# Side-chain substitutions at a nanobody interface with ribosomal protein eL18

The target is the large ribosomal subunit protein eL18 from Candidatus Micrarchaeota, or possibly one domain of it: MKHEKDNQLLRSLIGDLLKTEKPLWIKVAYELSKPRRKRIEVNLSKIDAFANDDETILVPGKVLGSGNVSKKVTVAAFSFSESAKQLISMAGGKAMTIESLRKTNPEGKGVTIIK

The starting binder is a nanobody of 123 residues: QVQLQESGGGLVQAGGSLRLSCTTSGRYGPENLISWFRQAPGEEREFVGAIMMEDKSRYYADSVKGRFTISRDNAKNTFYLQMNSLKTEDTAVYYCAAIEIHVIIGQTDEMYWGQGTQVTVSS

Modelled complex:
Amino acid sequence: MKHEKDNQLLRSLIGDLLKTEKPLWIKVAYELSKPRRKRIEVNLSKIDAFANDDETILVPGKVLGSGNVSKKVTVAAFSFSESAKQLISMAGGKAMTIESLRKTNPEGKGVTIIK
Amino acid sequence: QVQLQESGGGLVQAGGSLRLSCTTSGRYGPENLISWFRQAPGEEREFVGAIMMEDKSRYYADSVKGRFTISRDNAKNTFYLQMNSLKTEDTAVYYCAAIEIHVIIGQTDEMYWGQGTQVTVSS
């Protein structure tokens, strides 16, 4: 089932992040571990309001396609709505998974968390 | 500063059991994340397991899953690592580590470590 699949993926990601010795990734694991009613959902309008061009943004949750994004940003999240992915790409940015960001930026340098 | 004290290490025969304790300072309430790591001689330190405060979920390395259990005693500010069915490969210095959950991200890379406690598993 979708909820069971998502829970397995989420638990696997949390486990991988906890294996690091990096406070950024452990903090991300903590935010992802919150109960379903406290899980993070962030609209593109909030990202656009707080991010700078060429910035790398991490959302420890889901990115929703409400609002606009005019800035060119790289966004890592657990999940994206299809509209969010399209809007990020149309602004020249990139949507990626948290695990992909961790593999390419294991120290978490220059990463800003929005929640 | 965060202070951590591990105890309970020692020599044990393979197949045996041992319980490690990690006592945190009084200012490290339930908001802290406590993790266990271990380091064998000549190897990199590796994750063993952790307990998440909000949903009490436990996470374990594949090498110890089913054999190790993390628990806590809030009355004593103490976390335990119960190690069963020990193997010679479990021989290592065991560390507990803490991170302050409310630390502003990007301001500090602080992960606090205890001094470690030696576990030796003989065949």

The site centres on two helical stretches of the target, one bearing Ile14, Leu18 and Lys19, the other running from Pro23 to Ser33, with Glu21 in the loop between them. The nanobody meets the second helix with its three variable loops, CDR1, CDR2 and CDR3, while its framework residues Phe37, Arg45 and Trp113 gather around target Glu21. Numbering is sequential along each chain and follows no antibody convention.

All structures and outcomes are computed rather than measured, each effect being obtained by comparing predicted interfaces. Every candidate is made from, and ranked against, the best design so far, called the parent.

## CDR3 and CDR2 along the second helix

The p.Ile101Tyr variant is predicted to perform worse against the target than the parent. Ile101, in CDR3, rests against target Tyr30, whereas the tyrosine variant cannot be placed with confidence. A larger aromatic side chain may fit poorly here, and isoleucine stays.

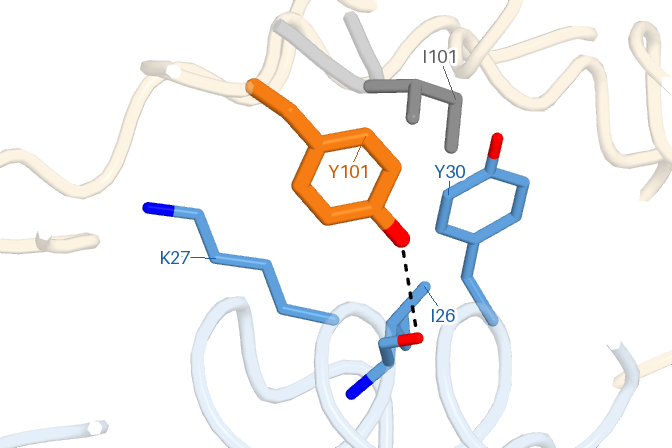
The p.Ile101Tyr substitution, with the old side chain in gray, the new one in orange, and target Ile26, Lys27 and Tyr30 in blue. Dashes in these pictures mark polar contacts in a single prediction; some don't hold up in repeat predictions, and the text doesn't count them.

The sequence containing p.Gly106Thr is predicted to bind more tightly and becomes the parent. Neither residue at this CDR3 position holds a persistent contact with the target, although binder Glu54 gains packing against target Pro35. Threonine may restrict a loop that glycine leaves flexible, but the contacts offer no direct explanation.

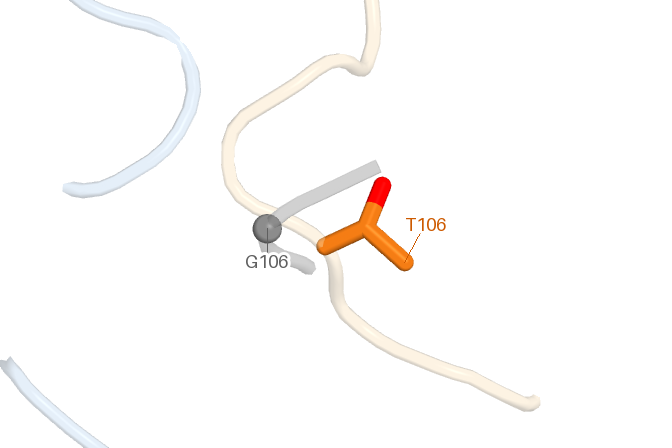
The p.Gly106Thr substitution, with no target residue near enough to be drawn.

Combining p.Glu54Ser and p.Asp109Val is expected to give a poorer binder than the parent. In CDR2, Glu54 has a hydrogen bond to target Tyr30 and a salt bridge to Lys38; serine forms neither, bonding to target Ser33 instead. In CDR3, valine gives up the salt bridge between Asp109 and target Lys27. Either lost charge pair could matter, and this candidate cannot separate them.

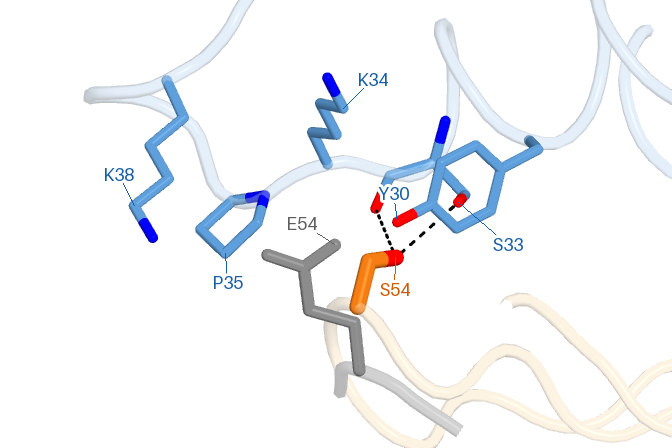
The p.Glu54Ser substitution beside target Tyr30, Ser33, Lys34, Pro35 and Lys38.

In the model, the p.Met52Asn variant performs far worse than the parent. Met52, in CDR2, spans both target helices, touching Leu18, Ala29, Tyr30 and Ser33. With asparagine no reliable arrangement emerges, which suggests that a short polar amide cannot replace a long, pliable hydrophobic side chain on this surface.

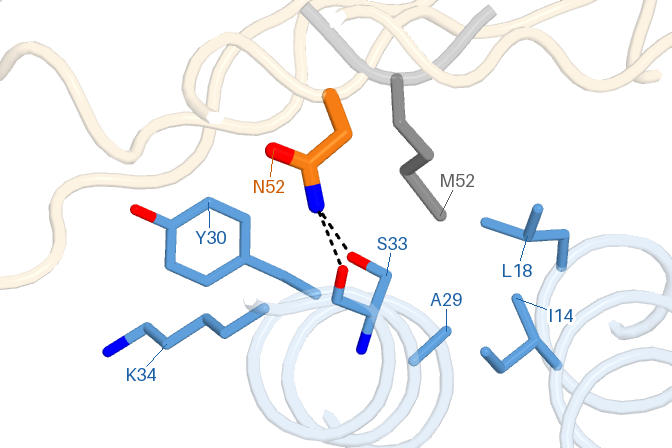
The p.Met52Asn substitution among target residues including Leu18, Ala29, Tyr30 and Ser33.

The sequence containing p.Ile99Gln and p.Thr106Asp binds with about the same predicted tightness, and the parent is retained. Ile99, in CDR3, lies against target Pro23, Ile26 and Lys27. Glutamine touches Pro23 and Leu24 and hydrogen-bonds to the Leu24 backbone, while binder position 106 still has no lasting contact. Because the nanobody docks differently, the tie does not show that glutamine suits the original arrangement.

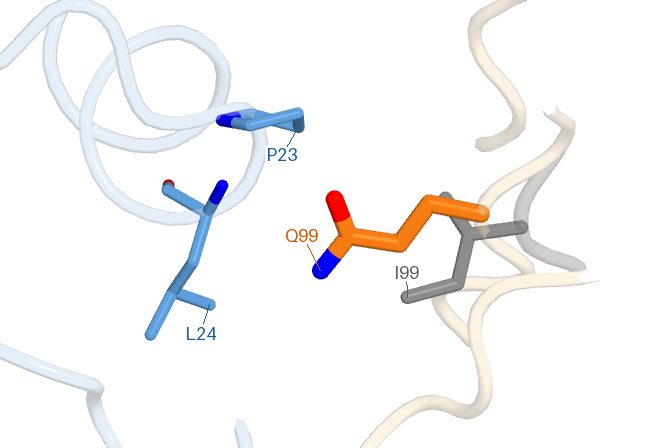
The p.Ile99Gln substitution near target Pro23 and Leu24, with the parent superimposed on the new pose.

With p.Ile101Pro, the nanobody is expected to be a far poorer binder. Ile101 of the parent contacts target Lys27 and Tyr30, but the proline variant yields no dependable model of the complex. Proline constrains the backbone and lacks an amide hydrogen, so it may distort CDR3 as well as remove packing.

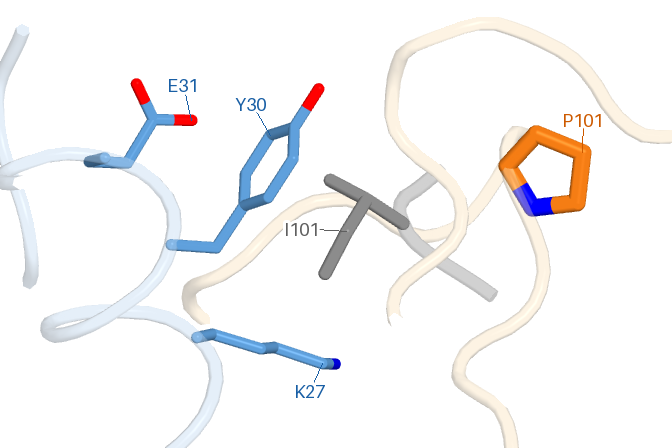
The p.Ile101Pro substitution beside target Lys27, Tyr30 and Glu31.

The variant with p.Asp109Val alone is computed to perform worse than the parent. Valine touches target Pro23 and Lys27 but cannot form the aspartate's salt bridge to that lysine, and binder Ile99 loses contact with Pro23. Nonpolar contact apparently does not repay these losses. This substitution could therefore account for the earlier decline seen when it accompanies p.Glu54Ser.

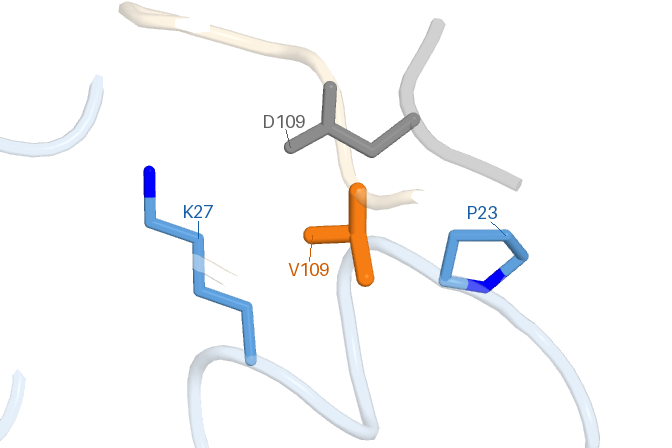
The p.Asp109Val substitution beside target Pro23 and Lys27.

The sequence containing p.Met52Trp and p.Gln107Ser is predicted to bind far more loosely. Of the methionine's target partners, tryptophan keeps only Tyr30, while Ser107 in CDR3 reaches target Lys109 where glutamine has no stable contact. The nanobody shifts, losing its Glu54 salt bridge and the packing of Phe47 and Tyr59 against target Lys19 and Arg11, respectively. The bulky indole is a plausible cause, although it is not tested alone.

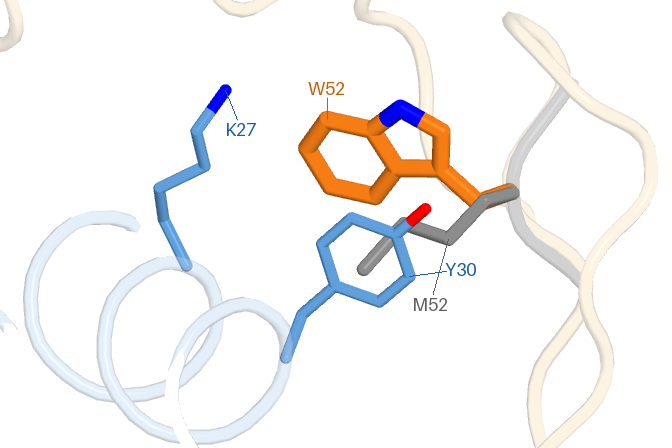
The p.Met52Trp substitution near target Lys27 and Tyr30, with the parent superimposed on the new pose.

## The surface around target Leu18, Pro23 and Ile26

Together, p.Pro30Thr and p.Leu33Tyr give a better predicted binder, and both CDR1 substitutions are carried forward. Binder position 30 has no sustained target contact before or after. Leu33 touches only target Ile26, whereas tyrosine also reaches Leu18 and so links the two helices. Elsewhere, binder Asp109 gains target Pro23, and Glu54 loses Pro35 and its salt bridge to Lys38. The ring's wider reach may help, but the effects of the two substitutions are not separated.

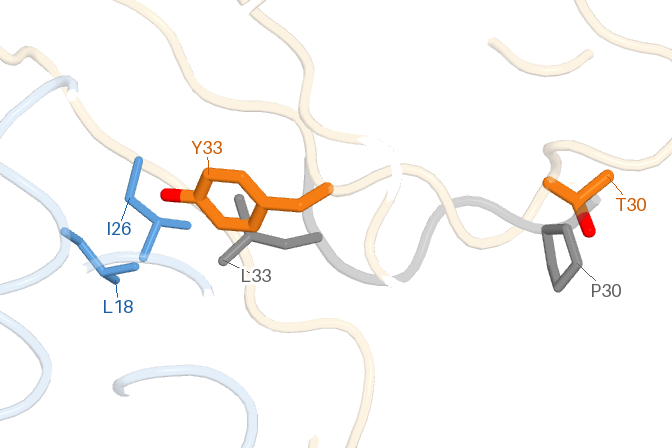
The p.Leu33Tyr and p.Pro30Thr substitutions, with target Leu18 and Ile26.

The variant carrying p.Glu54Phe and p.Met111Gln is predicted to perform far worse than this new parent. Phenylalanine lies against target Tyr30, Lys34 and Pro35 but lacks the glutamate's hydrogen bond to Tyr30. In CDR3, Met111 packs against target Glu21, Pro23 and Ile26, which glutamine only grazes, and binder Trp113 also loses Glu21. The missing bond, the thinner packing or both may be responsible.

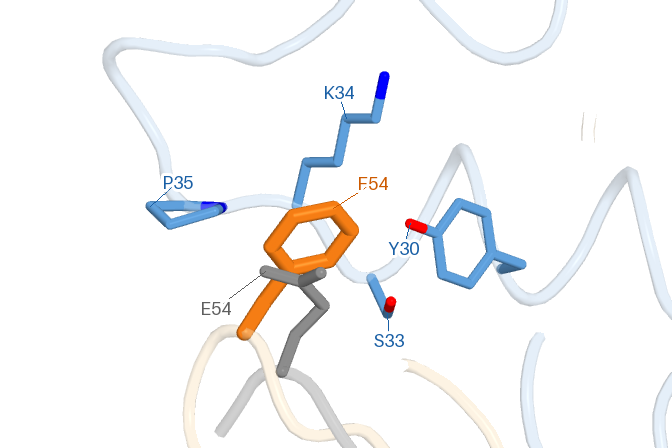
The p.Glu54Phe substitution beside target Tyr30, Ser33, Lys34 and Pro35.

The sequence containing p.Tyr33Leu and p.Ile99Val binds with essentially unchanged computed tightness and is not adopted. Leucine keeps target Ile26 and exchanges Leu18 for Tyr30, which binder Met52 ceases to touch. Valine preserves the isoleucine's contacts with target Pro23, Ile26 and Lys27. Tyrosine at binder position 33 thus appears dispensable, at least alongside Val99, which cautions against crediting it with the earlier gain.

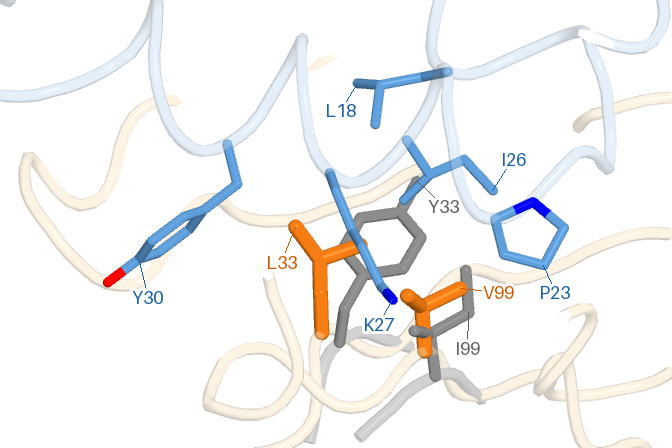
The p.Ile99Val and p.Tyr33Leu substitutions, with target Leu18, Pro23, Ile26, Lys27 and Tyr30.

Introducing p.Ala50Val and p.Asp109Ser is expected to make a far poorer binder. Position 50, in CDR2, is marginal in both models, brushing target Leu18 as alanine and Ile26 as valine. Serine loses both the aspartate's salt bridge to target Lys27 and its contact with Pro23, and the nanobody sits differently. The result agrees with a role for the charge at 109, although crowding by Val50 cannot be excluded.

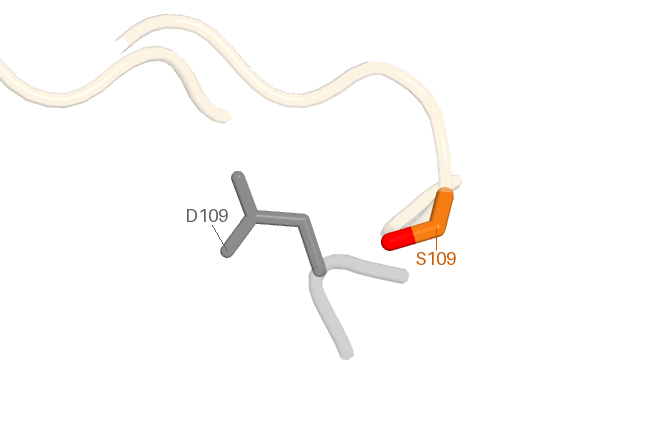
The p.Asp109Ser substitution, with the parent superimposed on the new pose and no target residue close enough to be drawn.

## The flanks near target Ser33 and Gly108

The p.Ser57Val variant is modelled as performing on par with the parent, which is kept. In CDR2, serine only skims target Arg11 and valine only skims Ser33, while binder Glu54 loses contact with target Lys34. So peripheral a position probably has little to gain from added hydrophobicity.

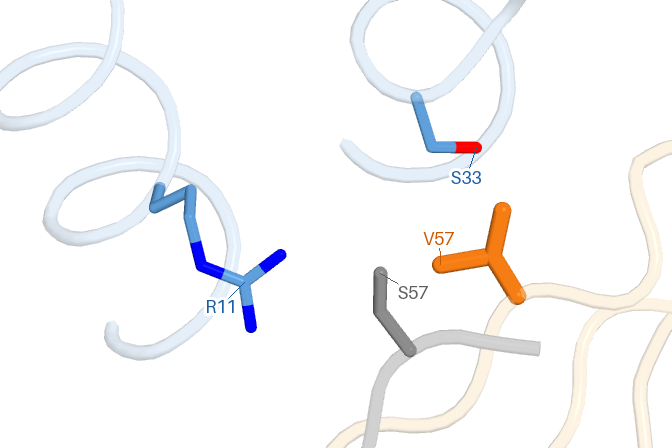
The p.Ser57Val substitution near target Arg11 and Ser33.

The sequence containing p.Asp55Ile and p.Gln107Ser is predicted to bind more tightly and becomes the parent. In CDR2, Asp55 scarcely reaches target Ser33, whereas isoleucine settles against Tyr30, Ser33 and Lys34. Ser107 packs against target Gly108 in place of the glutamine's hydrogen bond to that residue's backbone. Binder Tyr59 and the Ile101 backbone gain hydrogen bonds to target Ser33 and Lys27, respectively, while the binder's Arg58 backbone loses one to Arg11. Covering an aromatic ring and a lysine's hydrocarbon stem with isoleucine is a reasonable source of the gain, though neither substitution is isolated.

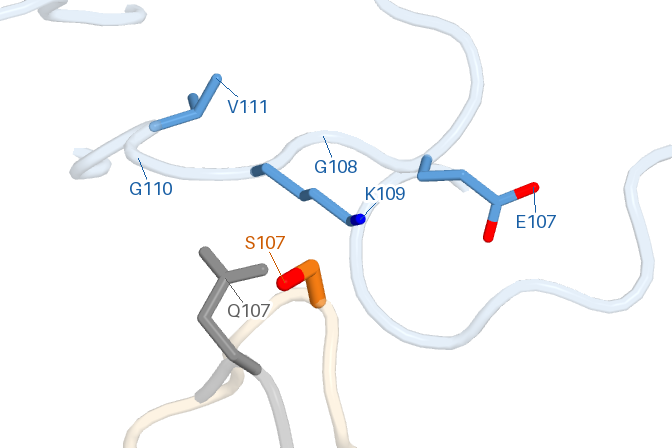
The p.Gln107Ser substitution beside the target segment from Glu107 to Val111.

With p.Ile101Pro and p.Ser107Asp, the nanobody is expected to be a poorer binder than the parent. Proline loses the backbone hydrogen bond to target Lys27 and the packing against Lys27 and Tyr30, and binder Ile55 and His102 also part from Tyr30. Aspartate keeps the serine's contact with target Gly108 and adds Lys109. Proline is the likelier cause, given its effect alone in an earlier parent.

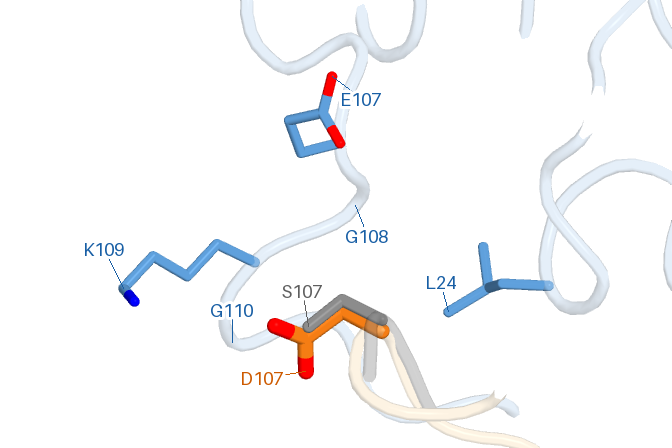
The p.Ser107Asp substitution near target Leu24 and the segment from Glu107 to Gly110.

The variant carrying p.Ile105Asn and p.Ser107Asp is predicted to perform about as well as the parent and is not carried forward. Ile105, in CDR3, lies against target Pro23, Leu24 and Lys27; asparagine instead touches target Ile113 and hydrogen-bonds to its backbone. Asp107 holds no regular contact. Target Lys27 now bonds to the backbone of binder Glu100 and Val103 in place of Ile101, so new polar contacts may offset the lost packing.

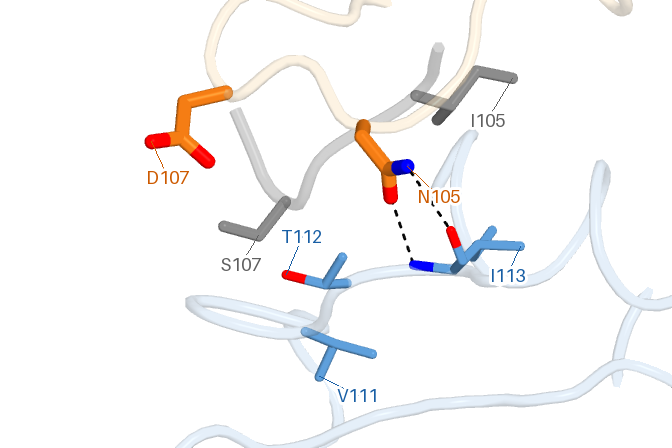
The p.Ile105Asn and p.Ser107Asp substitutions near target Val111, Thr112 and Ile113, with the parent superimposed on the new pose.

## The interface as a whole

The best design carries p.Pro30Thr, p.Leu33Tyr, p.Asp55Ile, p.Gly106Thr and p.Gln107Ser. It ranks far above the starting nanobody in the predictions, and its interface is modelled with confidence.

Its sequence is: QVQLQESGGGLVQAGGSLRLSCTTSGRYGTENYISWFRQAPGEEREFVGAIMMEIKSRYYADSVKGRFTISRDNAKNTFYLQMNSLKTEDTAVYYCAAIEIHVIITSTDEMYWGQGTQVTVSS

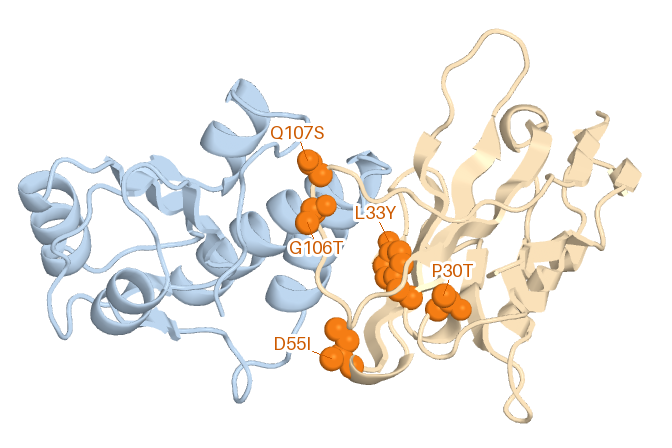
The whole final complex, with the target in pale blue, the binder in pale orange, and side chains that differ from the start as orange spheres.

The predictions favor a binder that covers target Leu18, Pro23, Ile26 and Tyr30 with hydrophobic side chains of suitable shape. Single substitutions give the clearest support to a flexible methionine at binder position 52 and a branched isoleucine at 101. They also favor threonine over glycine at 106, despite its lack of steady contact, and aspartate over valine at 109, although the salt bridge to target Lys27 is not seen in the final model.

Support for binder Ile55, Met111 and the hydrogen-bonding Glu54 comes only from paired substitutions. Binder positions 33, 57, 99, 105 and 107 accept alternatives in the combinations examined. The framework contacts of Phe37, Arg45 and Trp113 with target Glu21, and of Phe47 with Leu18 and Lys19, appear in both the starting and final models, but their importance is untested.

The predictions disfavor asparagine at binder position 52, proline or tyrosine at 101, and loss of the acidic side chain at 109. With less certainty about the individual cause, they also argue against tryptophan at 52 and against combining phenylalanine at 54 with glutamine at 111.